# Antibody mutations at the surface of a ferric uptake regulator

The target is a ferric uptake regulator, a Fur family transcriptional regulator from Bacteroidota. The site spans its N-terminus, several helices, and nearby loops and strands.

Target sequence: MEATAEKKYEQVLVKNGLKRTGARLKVLDILSQRDSATSQPYLETVIGKETDRVTLYRILKTFEEKGIIHRILDNNGTANYAICSSSCSEHDHHDEHVHFNCSNCEKVFCIDDVKIPTIKIPEGFTPTQMNLVVTGICKDCNALLD

Starting antibody Fv: VH: EVQLQQSGPELVQPGASVKISCKTSGYRFNLWITHWVKQSHGKSLEWIGGIDPDNGDASYKQSFKDKATLTVDKSSSTAYMELNSLTSEDSAVYYCATLSLRYWGQGTLVTVSA VL: DILLTQSPAILSVSPGERVSFSCRASQSIGFNLHWFQQRINGSPRLLIEYAIFLRSGIPSRFSGSGSGTDFTLTINSVESEDIADYYCQQVSGSPTTFGSGTKLEIK

Modelled complex:
Amino acid sequence: MEATAEKKYEQVLVKNGLKRTGARLKVLDILSQRDSATSQPYLETVIGKETDRVTLYRILKTFEEKGIIHRILDNNGTANYAICSSSCSEHDHHDEHVHFNCSNCEKVFCIDDVKIPTIKIPEGFTPTQMNLVVTGICKDCNALLD
Amino acid sequence: EVQLQQSGPELVQPGASVKISCKTSGYRFNLWITHWVKQSHGKSLEWIGGIDPDNGDASYKQSFKDKATLTVDKSSSTAYMELNSLTSEDSAVYYCATLSLRYWGQGTLVTVSA
Amino acid sequence: DILLTQSPAILSVSPGERVSFSCRASQSIGFNLHWFQQRINGSPRLLIEYAIFLRSGIPSRFSGSGSGTDFTLTINSVESEDIADYYCQQVSGSPTTFGSGTKLEIK
Repeated sequence: MEATAEKKYEQVLVKNGLKRTGARLKVLDILSQRDSATSQPYLETVIGKETDRVTLYRILKTFEEKGIIHRILDNNGTANYAICSSSCSEHDHHDEHVHFNCSNCEKVFCIDDVKIPTIKIPEGFTPTQMNLVVTGICKDCNALLD
Repeated sequence: EVQLQQSGPELVQPGASVKISCKTSGYRFNLWITHWVKQSHGKSLEWIGGIDPDNGDASYKQSFKDKATLTVDKSSSTAYMELNSLTSEDSAVYYCATLSLRYWGQGTLVTVSA
Repeated sequence: DILLTQSPAILSVSPGERVSFSCRASQSIGFNLHWFQQRINGSPRLLIEYAIFLRSGIPSRFSGSGSGTDFTLTINSVESEDIADYYCQQVSGSPTTFGSGTKLEIK
């Protein structure tokens, strides 16, 4: 883990009132190194013996609750996690998200520059979150088909 | 589309300095460390250092601490590397890269004349 | 610094053959190894992350294996576009380091 990156991750933890631990820093490092969402099996493999599954689950849950990451299910129902695209602030991490599930490589992408249309919800319903999931062929997989 | 566009080739004399630019687009510049990598002719890649654009914090490989200076301009989403006191050993292609080395600039050839 | 030793320096094969590239680390790095391709006059291109995970958009003929100190990149049926230099990179220690490379030539 590079020193500049470690300092950046430490600031994320401090900003969110979380104690620095090696496991938390490692999870942030892995998630920050990817341009797509990261599956739980991928995280378990890369972390290896450093952190057990229960501890990893608790770290991911805490990070999700703090708005540091968000959770997305892929086409197989497997949980995937991504660093939130907005500033890492607890108050703004309930933002609407567009996700793209690739049917070819099965990766999950967060599409930050596309806005979910405003939808009027019927009276009596209180929305707490809105996600738009698009399934298709991602940019990288389309390049292979050419 | 993520793009890193580097400044053009440099031909310089020994003892001079050069400043290479890396103009970025298509991603959130402030969220990703910008890395710099050296590749001498016919040789492998060597990491020089990285800079966090959000606060300007940089780290360097020990052998480059007195050779390279990394800076950023947040308003133009541009990273810079300055190389000082150039010698023939500094002749190389220099790359900027980001998103954990998934996206690379086209490289900048620096040639230090003998 | 963590040393990465790549062997052989040059691989020369015919199209359609299976080839393997070796990378050995001077100490255990777990899965913290990436593989890059660099074509002539090109920038490095990430192929495999964390030893075994194929990057989206990379052809399925590429695969990675190994952990700890011994790592292998495999092309199961080499194509002419695969002519390139191949590098491993470790991301376990600071500073990050690269192997010396293996050049793939096609007859």

All structures and binding effects described here are computed, not measured. Residues are numbered sequentially along each chain, and each variant builds on the best design so far.

## 1. Heavy-chain Leu31Thr, light-chain Phe53Ile

The predicted effect of heavy-chain Leu31Thr with light-chain Phe53Ile is much weaker binding. Leu31 only grazes target Lys8 and Ser85, whereas Phe53 rests against target Tyr42 and Thr45. Losing that aromatic packing may matter, but the variant cannot be placed reliably and neither mutation is isolated.

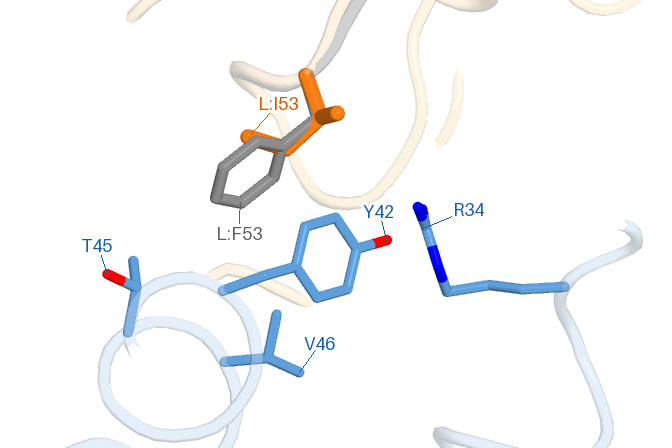
Light-chain Phe53Ile overlaid on the earlier pose, with the old side chain gray, the new orange, and target Arg34, Tyr42, Thr45 and Val46 blue. Here and below, any dashes link polar atoms that lie close in one sampled model; the text goes by what most predictions agree on, which may be fewer bonds.

## 2. Heavy-chain Arg28Asn

What heavy-chain Arg28Asn does, in the prediction, is reduce binding sharply. This CDR-H1 arginine only brushes target Ser85 and Ser87, and the variant has no dependable binding geometry, so the contacts do not explain the loss.

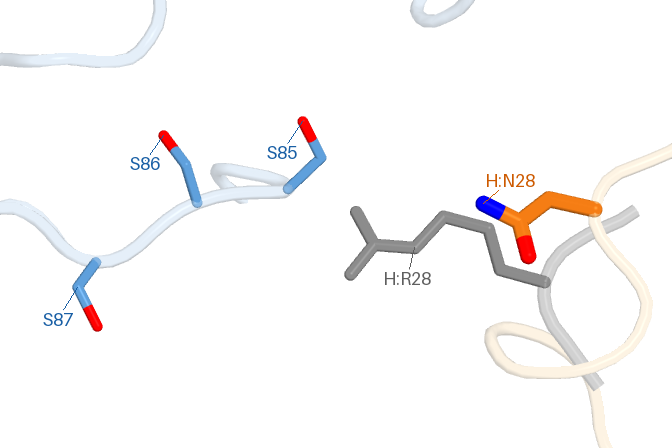
Heavy-chain Arg28Asn with target Ser85, Ser86 and Ser87.

## 3. Heavy-chain Leu99Gln

The predicted consequence of heavy-chain Leu99Gln is strengthened binding. In CDR-H3, leucine scarcely reaches target Gln33 and Asp35, whereas glutamine packs against target Gln33 and hydrogen-bonds to the Arg34 backbone. An amide apparently suits this polar patch better than a hydrocarbon. The mutation is carried forward.

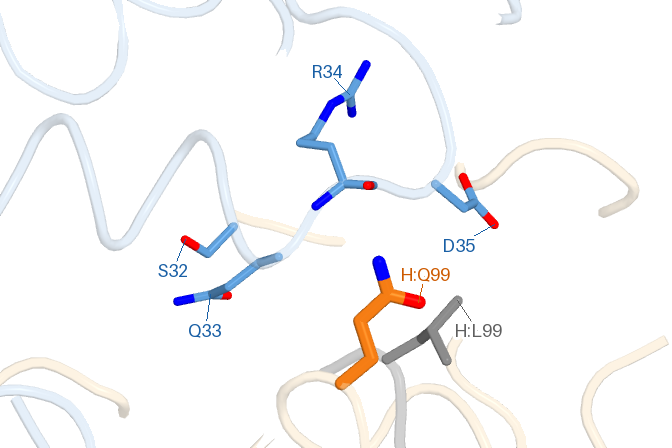
Heavy-chain Leu99Gln with target Ser32 through Asp35.

## 4. Heavy-chain Arg28Gln, light-chain Tyr50Thr and Ser56Asp

With heavy-chain Arg28Gln and light-chain Tyr50Thr and Ser56Asp, computed binding comes out far weaker than for the best design so far. Beforehand, Arg28, Tyr50 and Ser56 hydrogen-bond to target Ser86, Gln33 and Asp140, respectively, and Tyr50 packs against target Tyr42 and Val46. Threonine may underfill that space and aspartate may repel target Asp140, but no trustworthy pose emerges to show either.

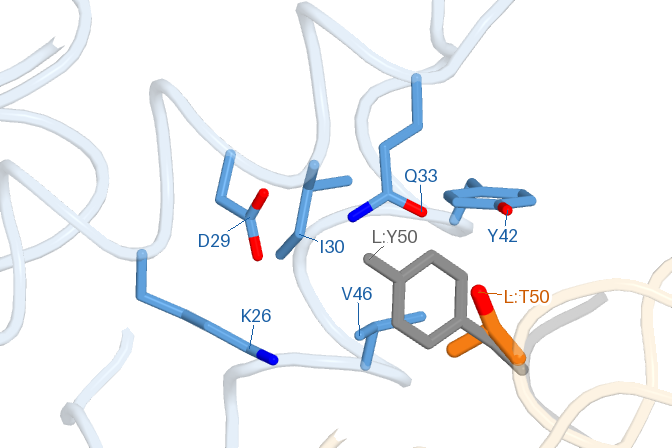
Light-chain Tyr50Thr overlaid on the earlier pose, with target Ile30, Gln33, Tyr42 and Val46.

## 5. Heavy-chain Phe29Asn and Asn30Thr

If heavy-chain Phe29Asn and Asn30Thr are tested, they are expected to come out ahead of the best design so far. Asn29 lightly touches target Ser32 and Ile83, where phenylalanine has no steady contact, and position 30 keeps its backbone hydrogen bond to target Lys8. The benefit may be indirect, since neighboring heavy-chain Leu31 now packs against target Tyr9 and Ser32. Both mutations are kept.

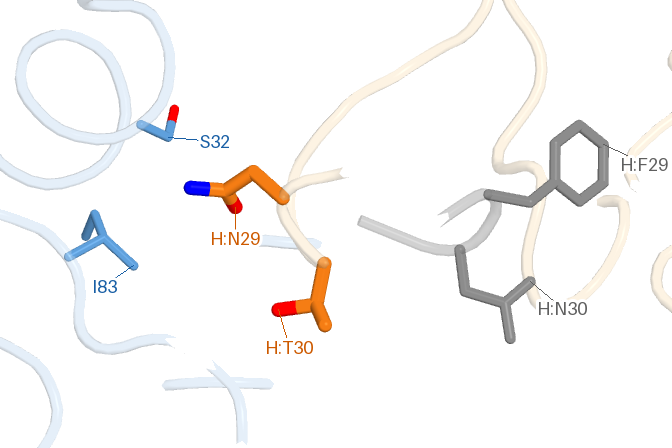
Heavy-chain Phe29Asn and Asn30Thr with target Ser32 and Ile83, the old binder overlaid on the new pose.

## 6. Heavy-chain Ile51Val and Asp52Gln

With heavy-chain Ile51Val and Asp52Gln applied, binding is predicted to be greatly reduced. Position 51 has little contact either way, but Asp52 forms a salt bridge with target Lys8 that neutral glutamine cannot reproduce. The pose shifts and CDR-H1 contacts disappear, suggesting that this charge pair helps position the antibody.

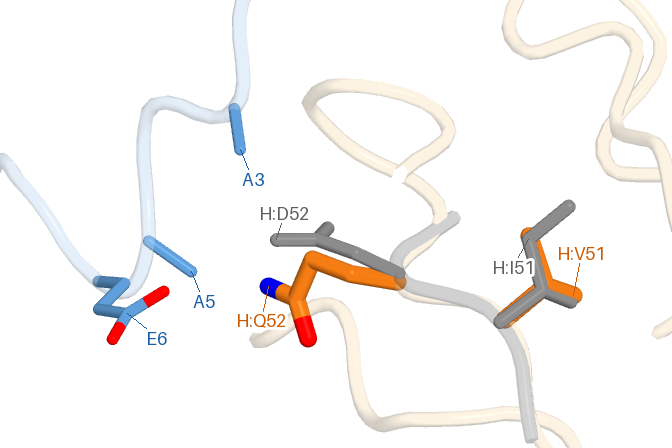
Heavy-chain Ile51Val and Asp52Gln with target Ala3, Ala5 and Glu6, the old binder overlaid on the new pose.

## 7. Heavy-chain Asp54Pro, light-chain Ser92Lys

The expected effect of heavy-chain Asp54Pro with light-chain Ser92Lys is weaker binding. Proline gives up a salt bridge to target Lys8, while lysine gains one to target Glu50 and a backbone hydrogen bond to target Met1. Heavy-chain Leu31 also loses packing, and the gains seem insufficient to compensate.

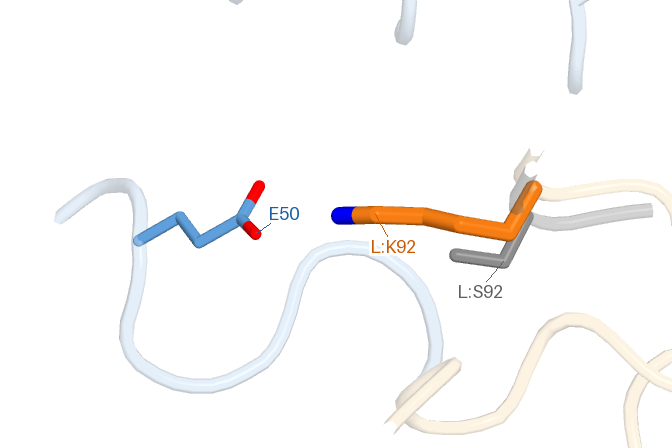
Light-chain Ser92Lys with target Glu50.

## 8. Light-chain Asn32Ala and Phe53Tyr

What light-chain Asn32Ala and Phe53Tyr do is leave modelled binding about as it was. Alanine forfeits a hydrogen bond to target Lys26, while tyrosine preserves aromatic packing against target Tyr42 and Thr45. The lost bond may be dispensable or offset elsewhere. Neither mutation is kept.

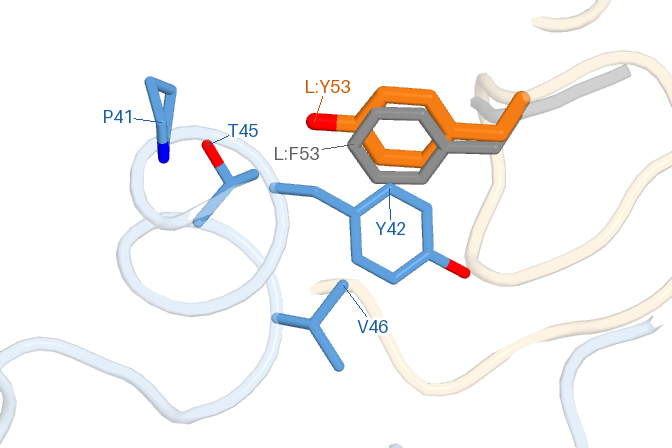
Light-chain Phe53Tyr with target Pro41, Tyr42, Thr45 and Val46.

## 9. Heavy-chain Trp32His, light-chain Phe31Lys and Ser94Ile

The predicted consequence of heavy-chain Trp32His with light-chain Phe31Lys and Ser94Ile is strengthened binding. His32 retains the backbone hydrogen bond to target Lys8, and Lys31 still lies against target Thr45. Ile94 trades a hydrogen bond to target Glu2 for packing against target Met1. New heavy-chain hydrogen bonds to target Ser32 and Gln33 may also help, though no single mutation can be credited. All three are carried forward.

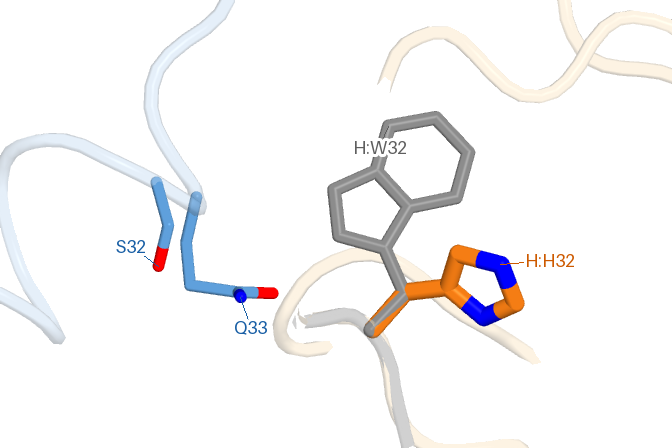
Heavy-chain Trp32His with target Ser32 and Gln33.

## 10. Light-chain Glu49Tyr

With light-chain Glu49Tyr, computed binding comes out far weaker than for the best design so far. This framework glutamate packs against target Arg34 and pairs with its charge. Tyrosine keeps only the position's hydrogen bond to target Tyr42, and the pose shifts. The lost salt bridge is a plausible cause, perhaps compounded by added bulk.

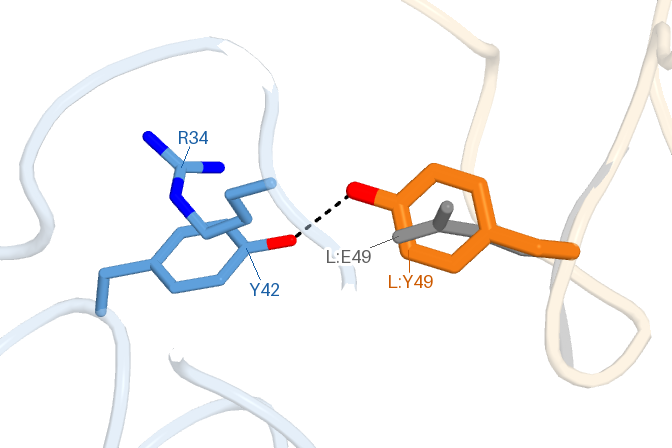
Light-chain Glu49Tyr with target Arg34 and Tyr42, the old binder overlaid on the new pose.

## 11. Heavy-chain Asn55Tyr and Gln99Gly

If heavy-chain Asn55Tyr and Gln99Gly are tested, they are expected to fall far behind the best design so far. Tyr55 gains packing against target Gln11, but glycine loses glutamine's packing and its hydrogen bonds to target Gln33 and Asp35. Together with variant 3, this points to position 99 as the probable cause.

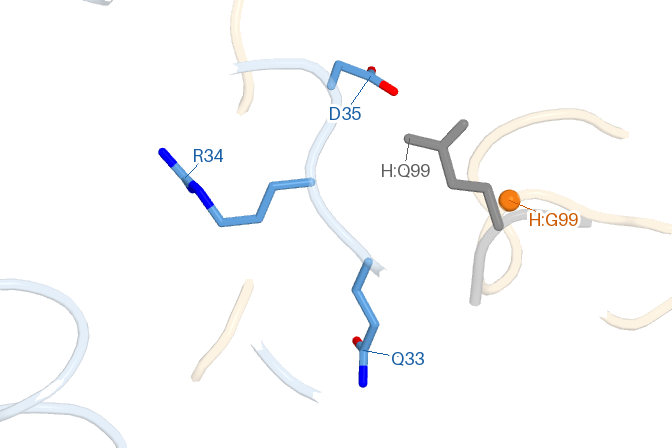
Heavy-chain Gln99Gly with target Gln33, Arg34 and Asp35.

## 12. Heavy-chain Thr30Glu and Asp57Thr

With heavy-chain Thr30Glu and Asp57Thr applied, predicted binding is roughly maintained. Position 30 holds target Lys8 through its backbone, which may explain its tolerance. Thr57 gives up a salt bridge to target Lys7, suggesting that this pairing is not essential. Neither mutation is kept.

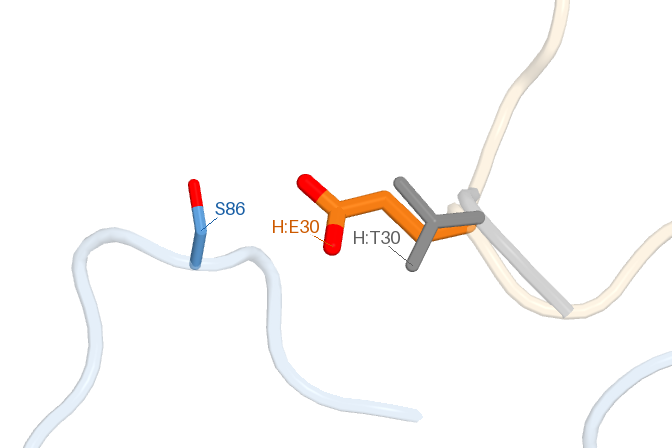
Heavy-chain Thr30Glu with target Ser86.

## 13. Heavy-chain Tyr103Lys, light-chain Val91Asn

The computed effect of heavy-chain Tyr103Lys with light-chain Val91Asn is weaker binding. At target Asp35, a salt bridge replaces tyrosine's hydrogen bond and packing, while position 91 remains marginal near target Met1. Heavy-chain Asn29 and Leu31 also lose contacts, which the new charge pair apparently cannot offset.

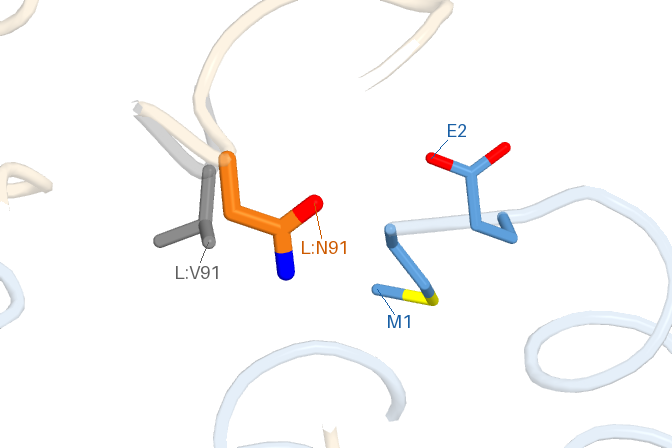
Light-chain Val91Asn with target Met1 and Glu2.

## 14. Heavy-chain Arg28Gln, light-chain Lys31Arg and Phe53Leu

What heavy-chain Arg28Gln and light-chain Lys31Arg and Phe53Leu do is reduce modelled binding. Position 28 loses its faint contacts, and Arg31 only skims target Thr45. Leu53 reaches target Tyr42 but loses the ring's packing against target Thr45 and Val46. Thinner coverage may contribute, although variant 2 shows that replacing Arg28 alone can be costly.

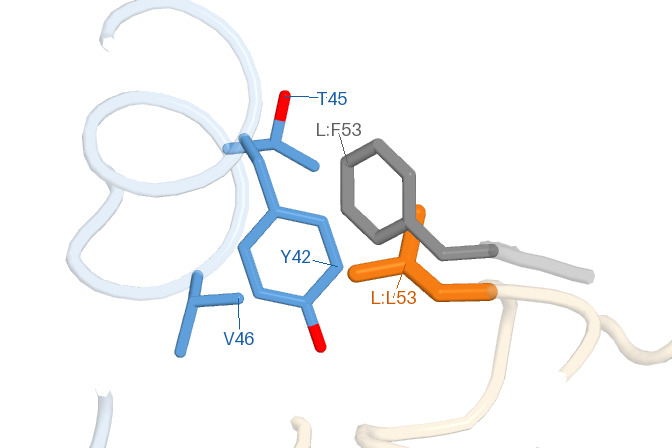
Light-chain Phe53Leu with target Tyr42, Thr45 and Val46.

## 15. Heavy-chain Ser100Thr, light-chain Asn32Asp and Glu49Trp

The predicted consequence of heavy-chain Ser100Thr with light-chain Asn32Asp and Glu49Trp is greatly weakened binding. Asp32 turns a hydrogen bond with target Lys26 into a salt bridge, but Thr100 loses serine's hydrogen bonds to target Gln33. Trp49 packs against target Arg34 without pairing with its charge, probably a costly change given variant 10.

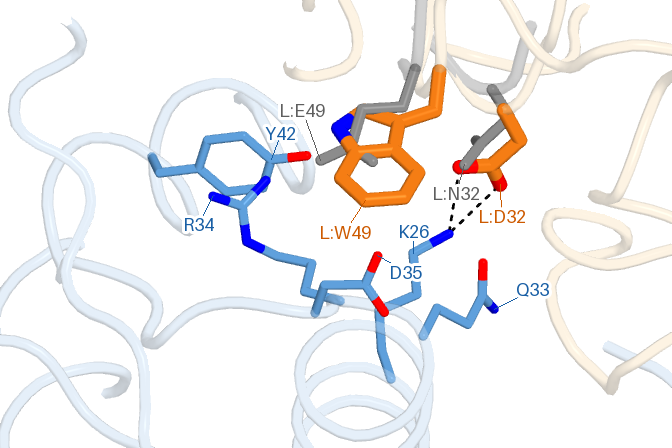
Light-chain Glu49Trp and Asn32Asp with target Lys26, Gln33, Arg34, Asp35 and Tyr42.

## The resulting design

The best design overall is variant 9, predicted to bind far better than the start. It carries heavy-chain Phe29Asn, Asn30Thr, Trp32His and Leu99Gln, with light-chain Phe31Lys and Ser94Ile.

Final sequence: VH: EVQLQQSGPELVQPGASVKISCKTSGYRNTLHITHWVKQSHGKSLEWIGGIDPDNGDASYKQSFKDKATLTVDKSSSTAYMELNSLTSEDSAVYYCATQSLRYWGQGTLVTVSA VL: DILLTQSPAILSVSPGERVSFSCRASQSIGKNLHWFQQRINGSPRLLIEYAIFLRSGIPSRFSGSGSGTDFTLTINSVESEDIADYYCQQVSGIPTTFGSGTKLEIK

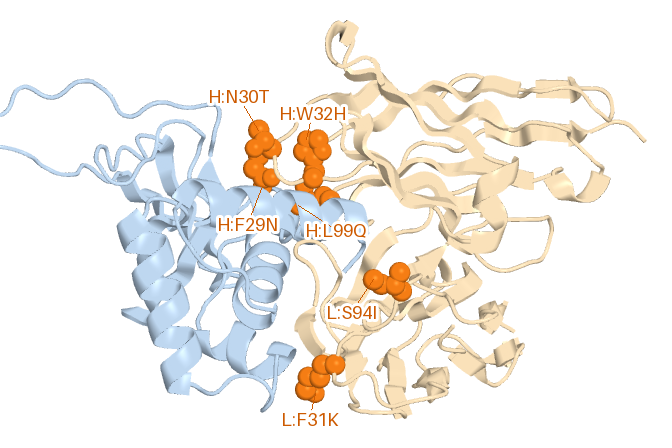
The final complex, with the target pale blue, the binder pale orange, and side chains that differ from the start as orange spheres.

The predictions favor polar partners for target Gln33 through Asp35: glutamine at heavy-chain 99, glutamate at light-chain 49 and, less certainly, serine and tyrosine at heavy-chain 100 and 103. Combined mutations also suggest a preference for aspartates at heavy-chain 52 and 54 beside target Lys8, and for aromatic rings at light-chain 50 and 53 against target Tyr42 and Val46. Heavy-chain Leu31 supplies hydrophobic packing against target Tyr9, Val12 and Ile83.

The predictions argue against removing those acidic groups, swapping the rings for smaller side chains, or replacing heavy-chain Arg28, whose role remains unexplained. Variants that add a salt bridge while giving up established packing and hydrogen bonds are also predicted to bind less well.